# Shaping a minibinder for pseudoazurin

How can a pair of helices fit a surface built largely from loops, where oily rings lie among charged and hydrogen-bonding groups? This site on pseudoazurin from Bombella poses that problem for a 78-residue minibinder. Covering nonpolar surface is generally favorable, but polar groups shut away from water need new partners.

Target sequence: MEDSMFKFAGGALALFMATALSATAATVDVKMLTHGSDGAYAFEPGVVRIHSGDSVRFIPTDRGHNVQSIPGMIPAGAQSFSVPFSQERTIKFTTPGVYGYKCLPHYSFGMVGLVVVDNANNEAQARKAPMYGKAKDRFEQLFQQVDNASK

Starting binder: DEETEEEREEREEEILQFAKDDFQMAVRIARKKNLSVEQALKMIVKLYNFYIQQFESEESKKELLKLAKEYFEEFLNQ

Predicted starting complex, target first:
């Protein structure tokens, strides 16, 4: 009779209680300024870093500015975005990557900015967008900030 | 609330002041960078094309054109 050869290994059932940590979506402010910290038209901060599902609130601290995303400087498949002239608007970001934007009338004066959502994997493509005037110099400075944070 | 005519006039006068400040800045940049006449005109025309879309009244549009011409002539007379 072989029934006694069978032994049950009575193991303690380790109940692993995994607690889920949830992060709430954040909103980061960007000011639109006629006289930024260097005396020029500016978005401040010039680079903001957020996670997918976070938002940026564009605040007309000084009136007379807008926001437009720059074609060719946003991740593939991402939606373009805008803020009307002299208005406040909160924009939610979902697709990861770097997003370049401008104040349309003040682009050549250097009024540009970057939003980084989780990563900057499209940065090389974004840097290929045509740039001119003070915006060219300003974007180089902003992309250096992105590169430095990656280190 | 619907915008009154007085509110529209005040808004358009503020926008004219923004345009004037921007034309002045464009001339300053064009002089500092020693830009060609064509390059300076392109800057002023881009500003004009943006601001013309912000106006409802023909009086404001007429004033915008006058400002654009005055600042371009200021550049030419440096």
């Amino acid at each position: 009779m072989e029934d006694s050869m069978f032994k049950f290994a009575g193991g303690a059932l380790a109940l692993f209680m995994a607690t889920a940590l949830s992060a709430t979506a954040a909103t980061v402010d960007v000011k639109m300024l006629t006289h930024g910290s260097d005396g020029a038209y500016a978005f401040e901060p010039g680079v903001v870093r957020i996670h997918s599902g976070d938002s940026v609130r564009f605040i007309p601290t000084d009136r007379g500015h807008n926001v437009q995303s720059i074609p060719g400087m946003i991740p593939a498949g991402a939606q373009s975005f805008s803020v009307p002239f002299s208005q406040e608007r909160t924009i939610k970001f979902t697709t990861p990557g770097v997003y370049g934007y401008k104040c349309l009338p003040h682009y050549s004066f250097g009024m540009v900015g970057l939003v980084v959502v989780d990563n900057a994997n499209n940065e090389a493509q974004a840097r290929k967008a045509p740039m001119y005037g003070k915006a060219k110099d300003r974007f180089e400075q902003l992309f250096q900030q992105v590169d430095n944070a990656s280190k | 609330d619907e915008e009154t005519e007085e509110e529209r006039e005040e808004r358009e006068e503020e926008i004219l002041q923004f345009a004037k400040d921007d034309f002045q800045m464009a001339v300053r940049i064009a002089r500092k960078k020693n830009l060609s006449v064509e390059q300076a005109l392109k800057m002023i025309v881009k500003l004009y094309n943006f601001y013309i879309q912000q106006f409802e009244s023909e009086e404001s549009k007429k004033e915008l054109l006058k400002l654009a011409k005055e600042y371009f002539e200021e550049f030419l007379n440096q």

The structures and outcomes described here come from computational modelling, so they are plausible predictions that no measurement has verified.

The binder's first helix runs from the target's Arg63 and Phe85 toward its Tyr41, His106 and Phe109. The second helix meets target Phe85, Leu104, Pro105 and Tyr132. Each trial makes one replacement in the current lead, the best design so far, beginning with the starting binder.

## Trial 1: D22N

Binder Asp22, in the first helix, hydrogen-bonds to target Tyr41 and His106 and rests against His106 and Phe109. With asparagine in its place, computed binding goes down sharply, and the binder can no longer be placed reliably. Asparagine is similar in size but neutral, which suggests that the carboxylate's charge or its hydrogen-bond acceptors matter here.

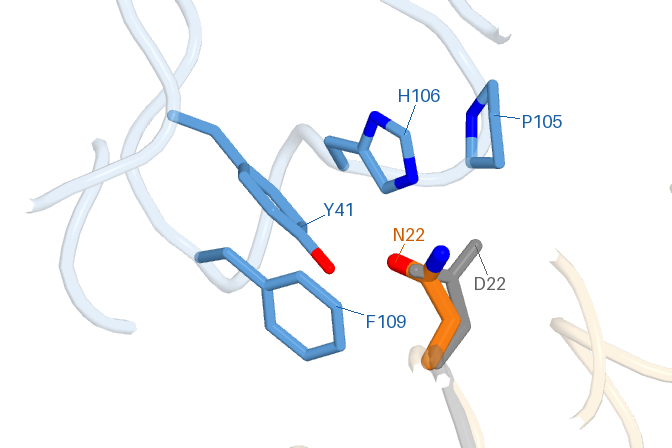
D22N overlaid on the earlier pose, with the old side chain gray, the new one orange, and target Tyr41, Pro105, His106 and Phe109 blue. Each close-up shows one of several predicted models, with close polar atoms joined by dashes; the text follows the consensus of the predictions, so the two can differ.

## Trial 2: E14D

This replacement shortens binder Glu14, a first-helix residue that lies against target Arg63 and forms a salt bridge with it. The change is predicted to be very harmful, and no trustworthy complex emerges. Aspartate keeps the charge, so the likely shortfall is reach.

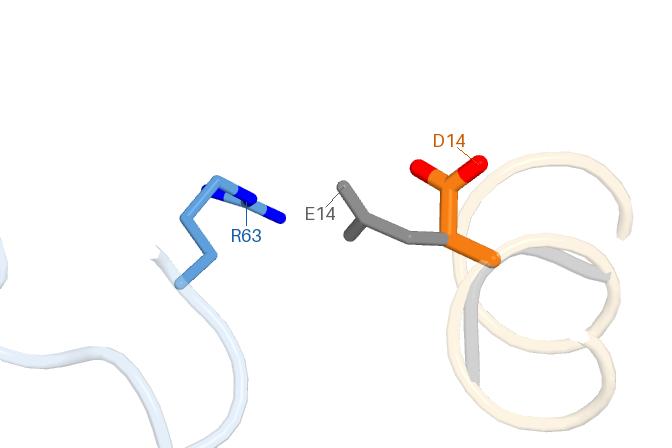
E14D overlaid on the earlier pose, beside target Arg63.

## Trial 3: I29T

Farther along the first helix, Ile29 leans on target Phe109. Threonine here is inferior by the score, so the starting binder remains the current lead. The new side chain only grazes Phe109; smaller and more polar, it probably covers the ring less well.

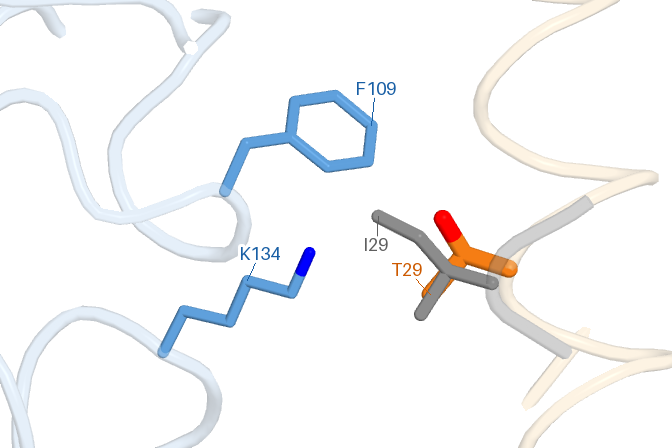
I29T with target Phe109 and Lys134.

## Trial 4: S57A

Ser57, in a binder loop with no lasting target contact, becomes alanine. Computed binding goes up, and S57A is carried forward in the current lead. Alanine makes no lasting contact either, so the interface does not explain the gain. An effect on the loop's own conformation is possible.

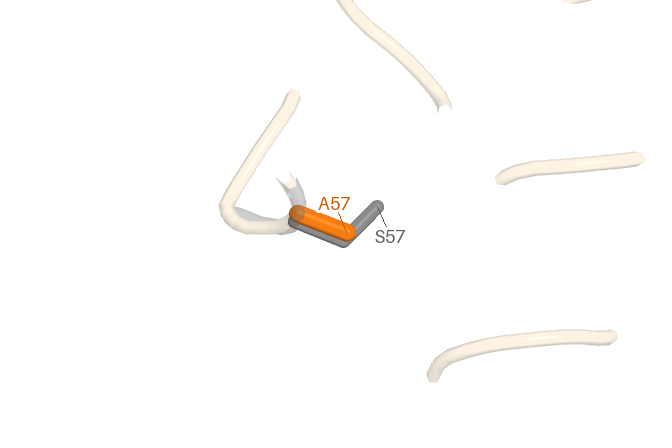
S57A, with no target residue near enough to draw.

## Trial 5: K32E

Glutamate reverses the charge of Lys32, a first-helix residue that does not consistently reach the target. The variant is superior by the score, making S57A/K32E the current lead. Glu32 just brushes target Lys134. No salt bridge is seen, but exchanging a positive charge for a negative one near that lysine plausibly improves the electrostatics.

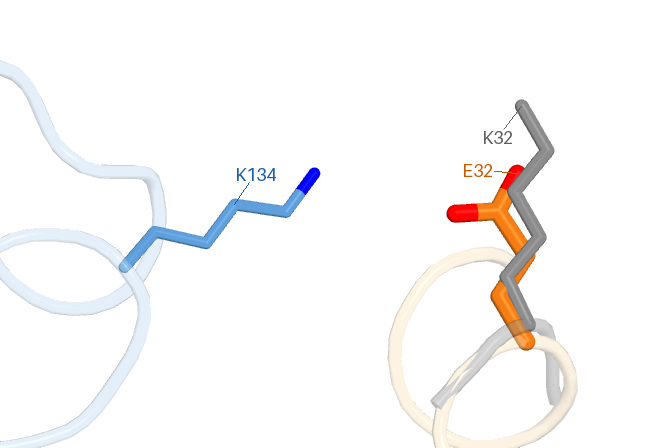
K32E with target Lys134.

## Trial 6: R28K

Binder Arg28, also in the first helix and without a persistent target contact, becomes lysine. The replacement is predicted to be harmless but brings no clear gain, and it is not kept. Lysine likewise stays off the target and preserves the charge, which may be why little changes.

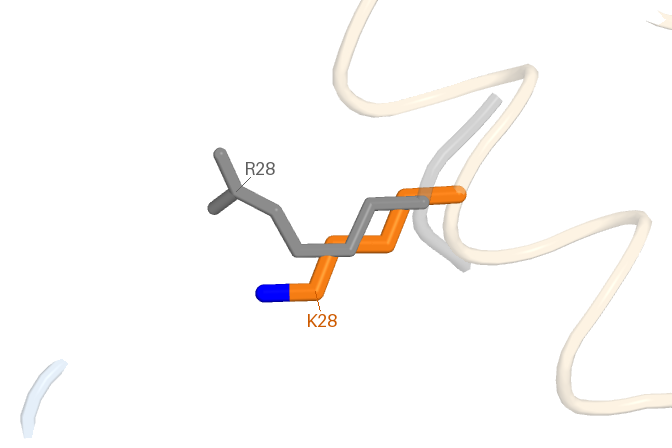
R28K, with no target residue close enough to show.

## Trial 7: I29L

In the current lead, Ile29 touches target Lys134 as well as Phe109. Its isomer leucine sends computed binding steeply down. Leu29 retains only Phe109, while binder Asp22 and Ala26 lose their contact with that ring. Taken with the threonine result, this suggests that the position needs isoleucine's branching and nonpolar bulk together.

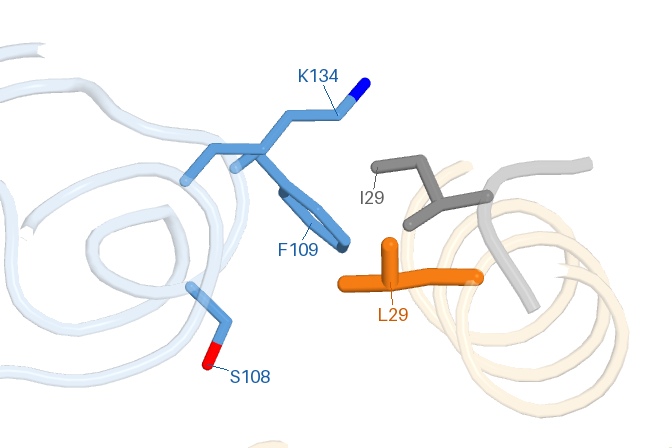
I29L with target Ser108, Phe109 and Lys134.

## Trial 8: I15T

Threonine replaces first-helix Ile15, which sits against target Phe85 in the current lead. By the score the variant is far inferior, and its position on the target becomes uncertain. Shrinking the side chain and adding a hydroxyl probably weakens the nonpolar surroundings of Phe85.

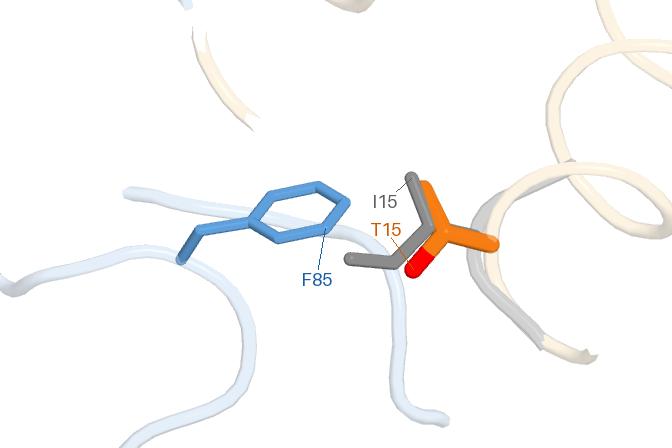
I15T overlaid on the earlier pose, beside target Phe85.

## Trial 9: F50I

From the second helix, Phe50 spans target Phe85, Leu104 and Pro105. Changing it to isoleucine is predicted to do substantial harm. Ile50 keeps Leu104 and Pro105 but misses Phe85.

Elsewhere, binder Phe18 loses target Phe85, and binder Asp22 no longer nestles against target His106 and Phe109. Binder Tyr51 and Gln54 gain contacts with target Pro105 and Phe85, respectively, but these apparently cannot make up for the broad aromatic ring.

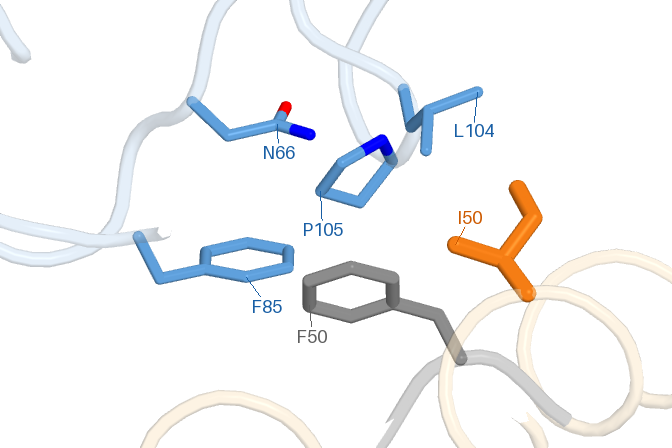
F50I with target Asn66, Phe85, Leu104 and Pro105.

## Trial 10: F50L

Leucine now stands in for binder Phe50, whose ring meets target Phe85, Leu104 and Pro105. Computed binding falls a long way, with no dependable bound arrangement. Hydrophobicity alone seems insufficient; the ring's size and flatness probably matter too.

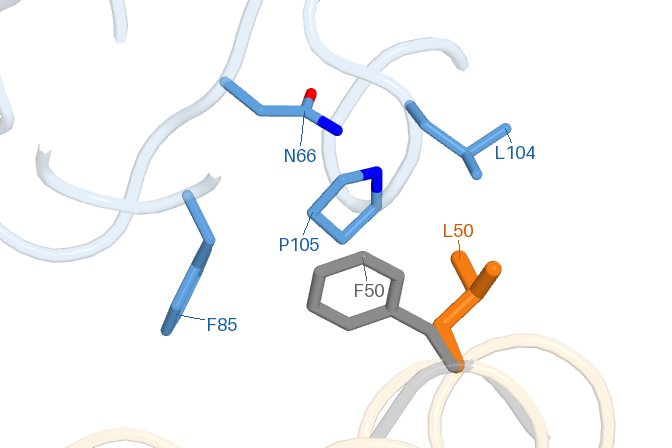
F50L overlaid on the earlier pose, with target Asn66, Phe85, Leu104 and Pro105.

## Trial 11: D22R

Binder Asp22, the hydrogen-bond partner of target Tyr41 and His106, becomes arginine. This is predicted to be severely harmful, and the model settles on no convincing complex. Arginine is long, positive and a hydrogen-bond donor, so this result, like that for asparagine, points toward a need for a compact acid.

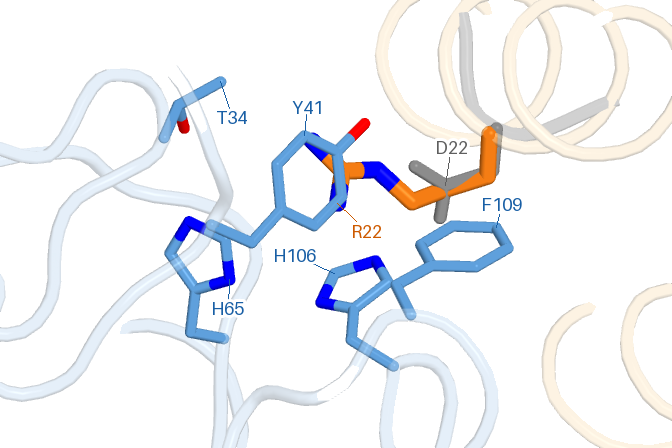
D22R overlaid on the earlier pose, with target Thr34, Tyr41, His65, His106 and Phe109.

## Trial 12: A26M

Methionine takes the place of first-helix Ala26, whose small side chain lies by target Phe109 in the current lead. The result is markedly inferior by the score. Met26 holds no stable target contact, and binder Lys46 loses its hydrogen bond to target Tyr132. The longer side chain may not fit, disturbing how the binder sits.

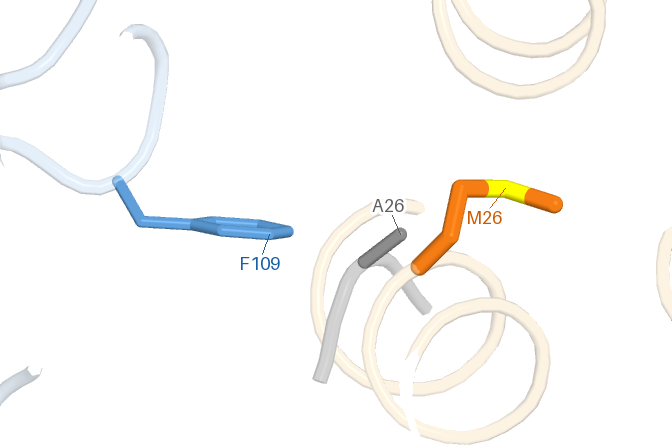
A26M with target Phe109.

## Trial 13: Q17G

Binder Gln17, which has no regular partner on the target, becomes glycine. Computed binding goes down. Gly17 has no partner either, so contacts offer no explanation. Glycine's flexibility generally disfavors helices and may loosen the first helix here.

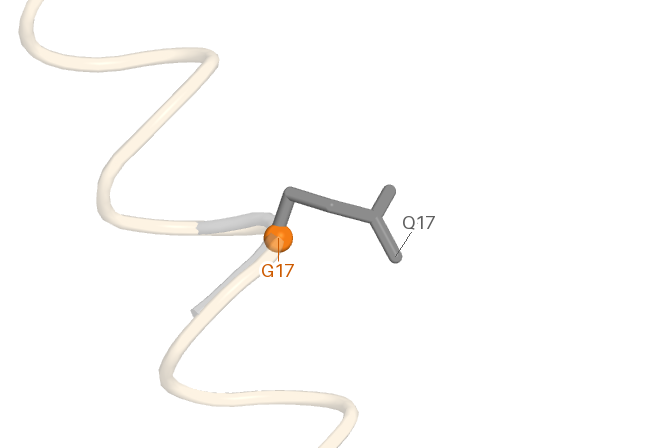
Q17G, with no target residue within drawing range.

## Trial 14: F18Y

Tyrosine adds a hydroxyl to first-helix Phe18, which lies across target Arg63, Gly64 and Phe85. The predicted harm is large. Tyr18 touches the same residues, so the contacts leave the loss unexplained. One possibility is that the hydroxyl is crowded, or buried without a hydrogen-bond partner.

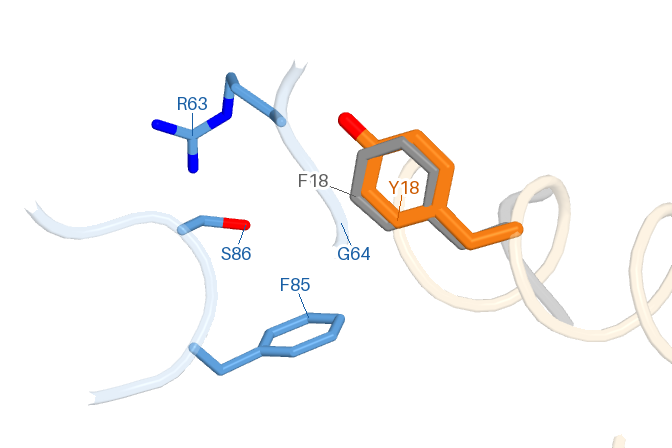
F18Y with target Arg63, Gly64, Phe85 and Ser86.

## Trial 15: F50P

Proline replaces binder Phe50 opposite target Phe85, Leu104 and Pro105. Computed binding drops heavily. Pro50 still meets Leu104 and Pro105, but loses Phe85, and the binder shifts.

Binder Asp22, Met25 and Ala26 all leave target Phe109, while binder Met25, Leu47 and Tyr51 pick up target Tyr41, Phe109 and Pro105, respectively. Loss of the aromatic ring is again a likely cause, and proline may also distort the second helix.

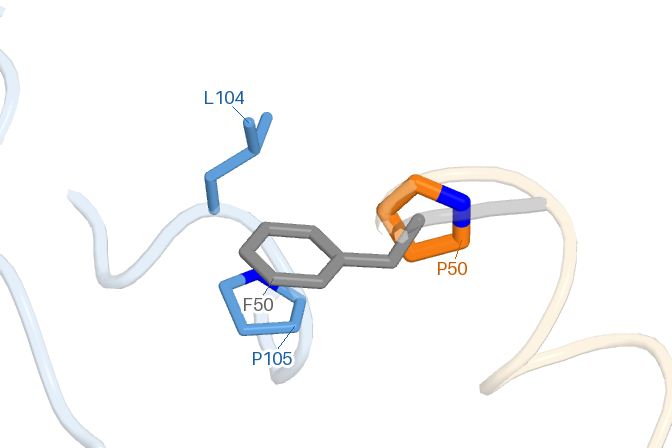
F50P with target Leu104 and Pro105, the old binder overlaid on the new pose.

## Trial 16: E14L

Binder Glu14, salt-bridged to target Arg63, becomes leucine. The variant is greatly inferior by the score and has no reliable placement. Leucine cannot form the ion pair; alongside the aspartate result, this implies that both charge and length count.

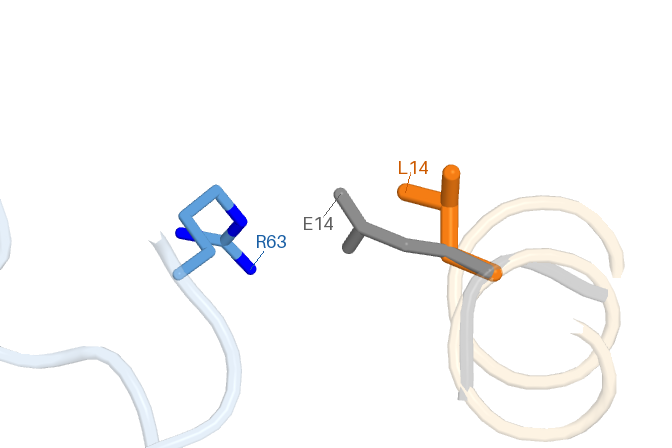
E14L overlaid on the earlier pose, beside target Arg63.

## Trial 17: L47R

On the second helix, Leu47 rests against target Pro105. Arginine here is predicted to be highly harmful, leaving the bound geometry unresolved. A long, charged side chain probably pays heavily for leaving water to face proline's nonpolar ring.

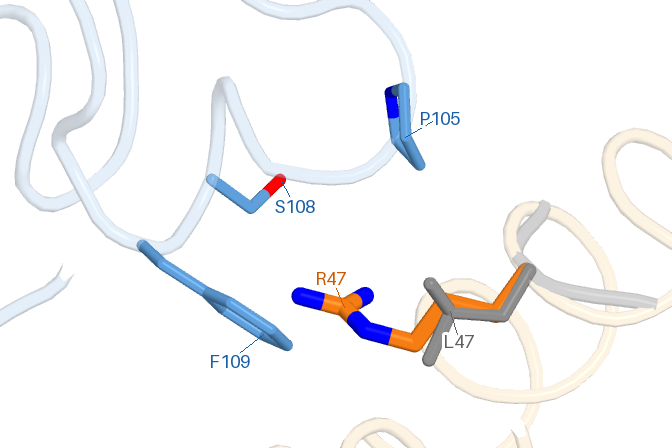
L47R overlaid on the earlier pose, with target Pro105, Ser108 and Phe109.

## The resulting design: S57A/K32E

The best design overall carries S57A/K32E. It is superior to the starting binder by the score, and its interface is modelled with confidence.

Final binder: DEETEEEREEREEEILQFAKDDFQMAVRIAREKNLSVEQALKMIVKLYNFYIQQFEAEESKKELLKLAKEYFEEFLNQ

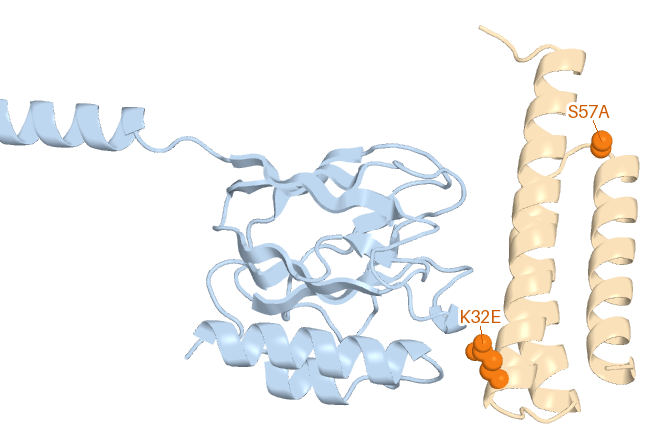
The final complex, with the target pale blue, the binder pale orange and the S57A/K32E side chains as orange spheres.

## What this target wants from a binder

The predictions favor precisely placed acids on the binder's first helix: Glu14 to reach target Arg63, and Asp22 to hydrogen-bond with target Tyr41 and His106. They also favor closely fitted nonpolar side chains. Binder Ile15, Phe18 and Phe50 gather around target Phe85, binder Leu47 and Phe50 cover target Pro105, and the binder's small Ala26 and branched Ile29 meet target Phe109. Binder Met25, Lys46 and Tyr51 make contacts too, but their alternatives are untested.

The modelled gains lie outside this core, with alanine at binder position 57 and an acid at position 32 near target Lys134. The predictions argue against shortening Glu14, removing either core acid's charge, putting polar groups into the nonpolar contacts, enlarging Ala26, giving up the ring of Phe50, or introducing glycine or proline into the helices. Within the core, they favor keeping each tested side chain even over a close chemical relative.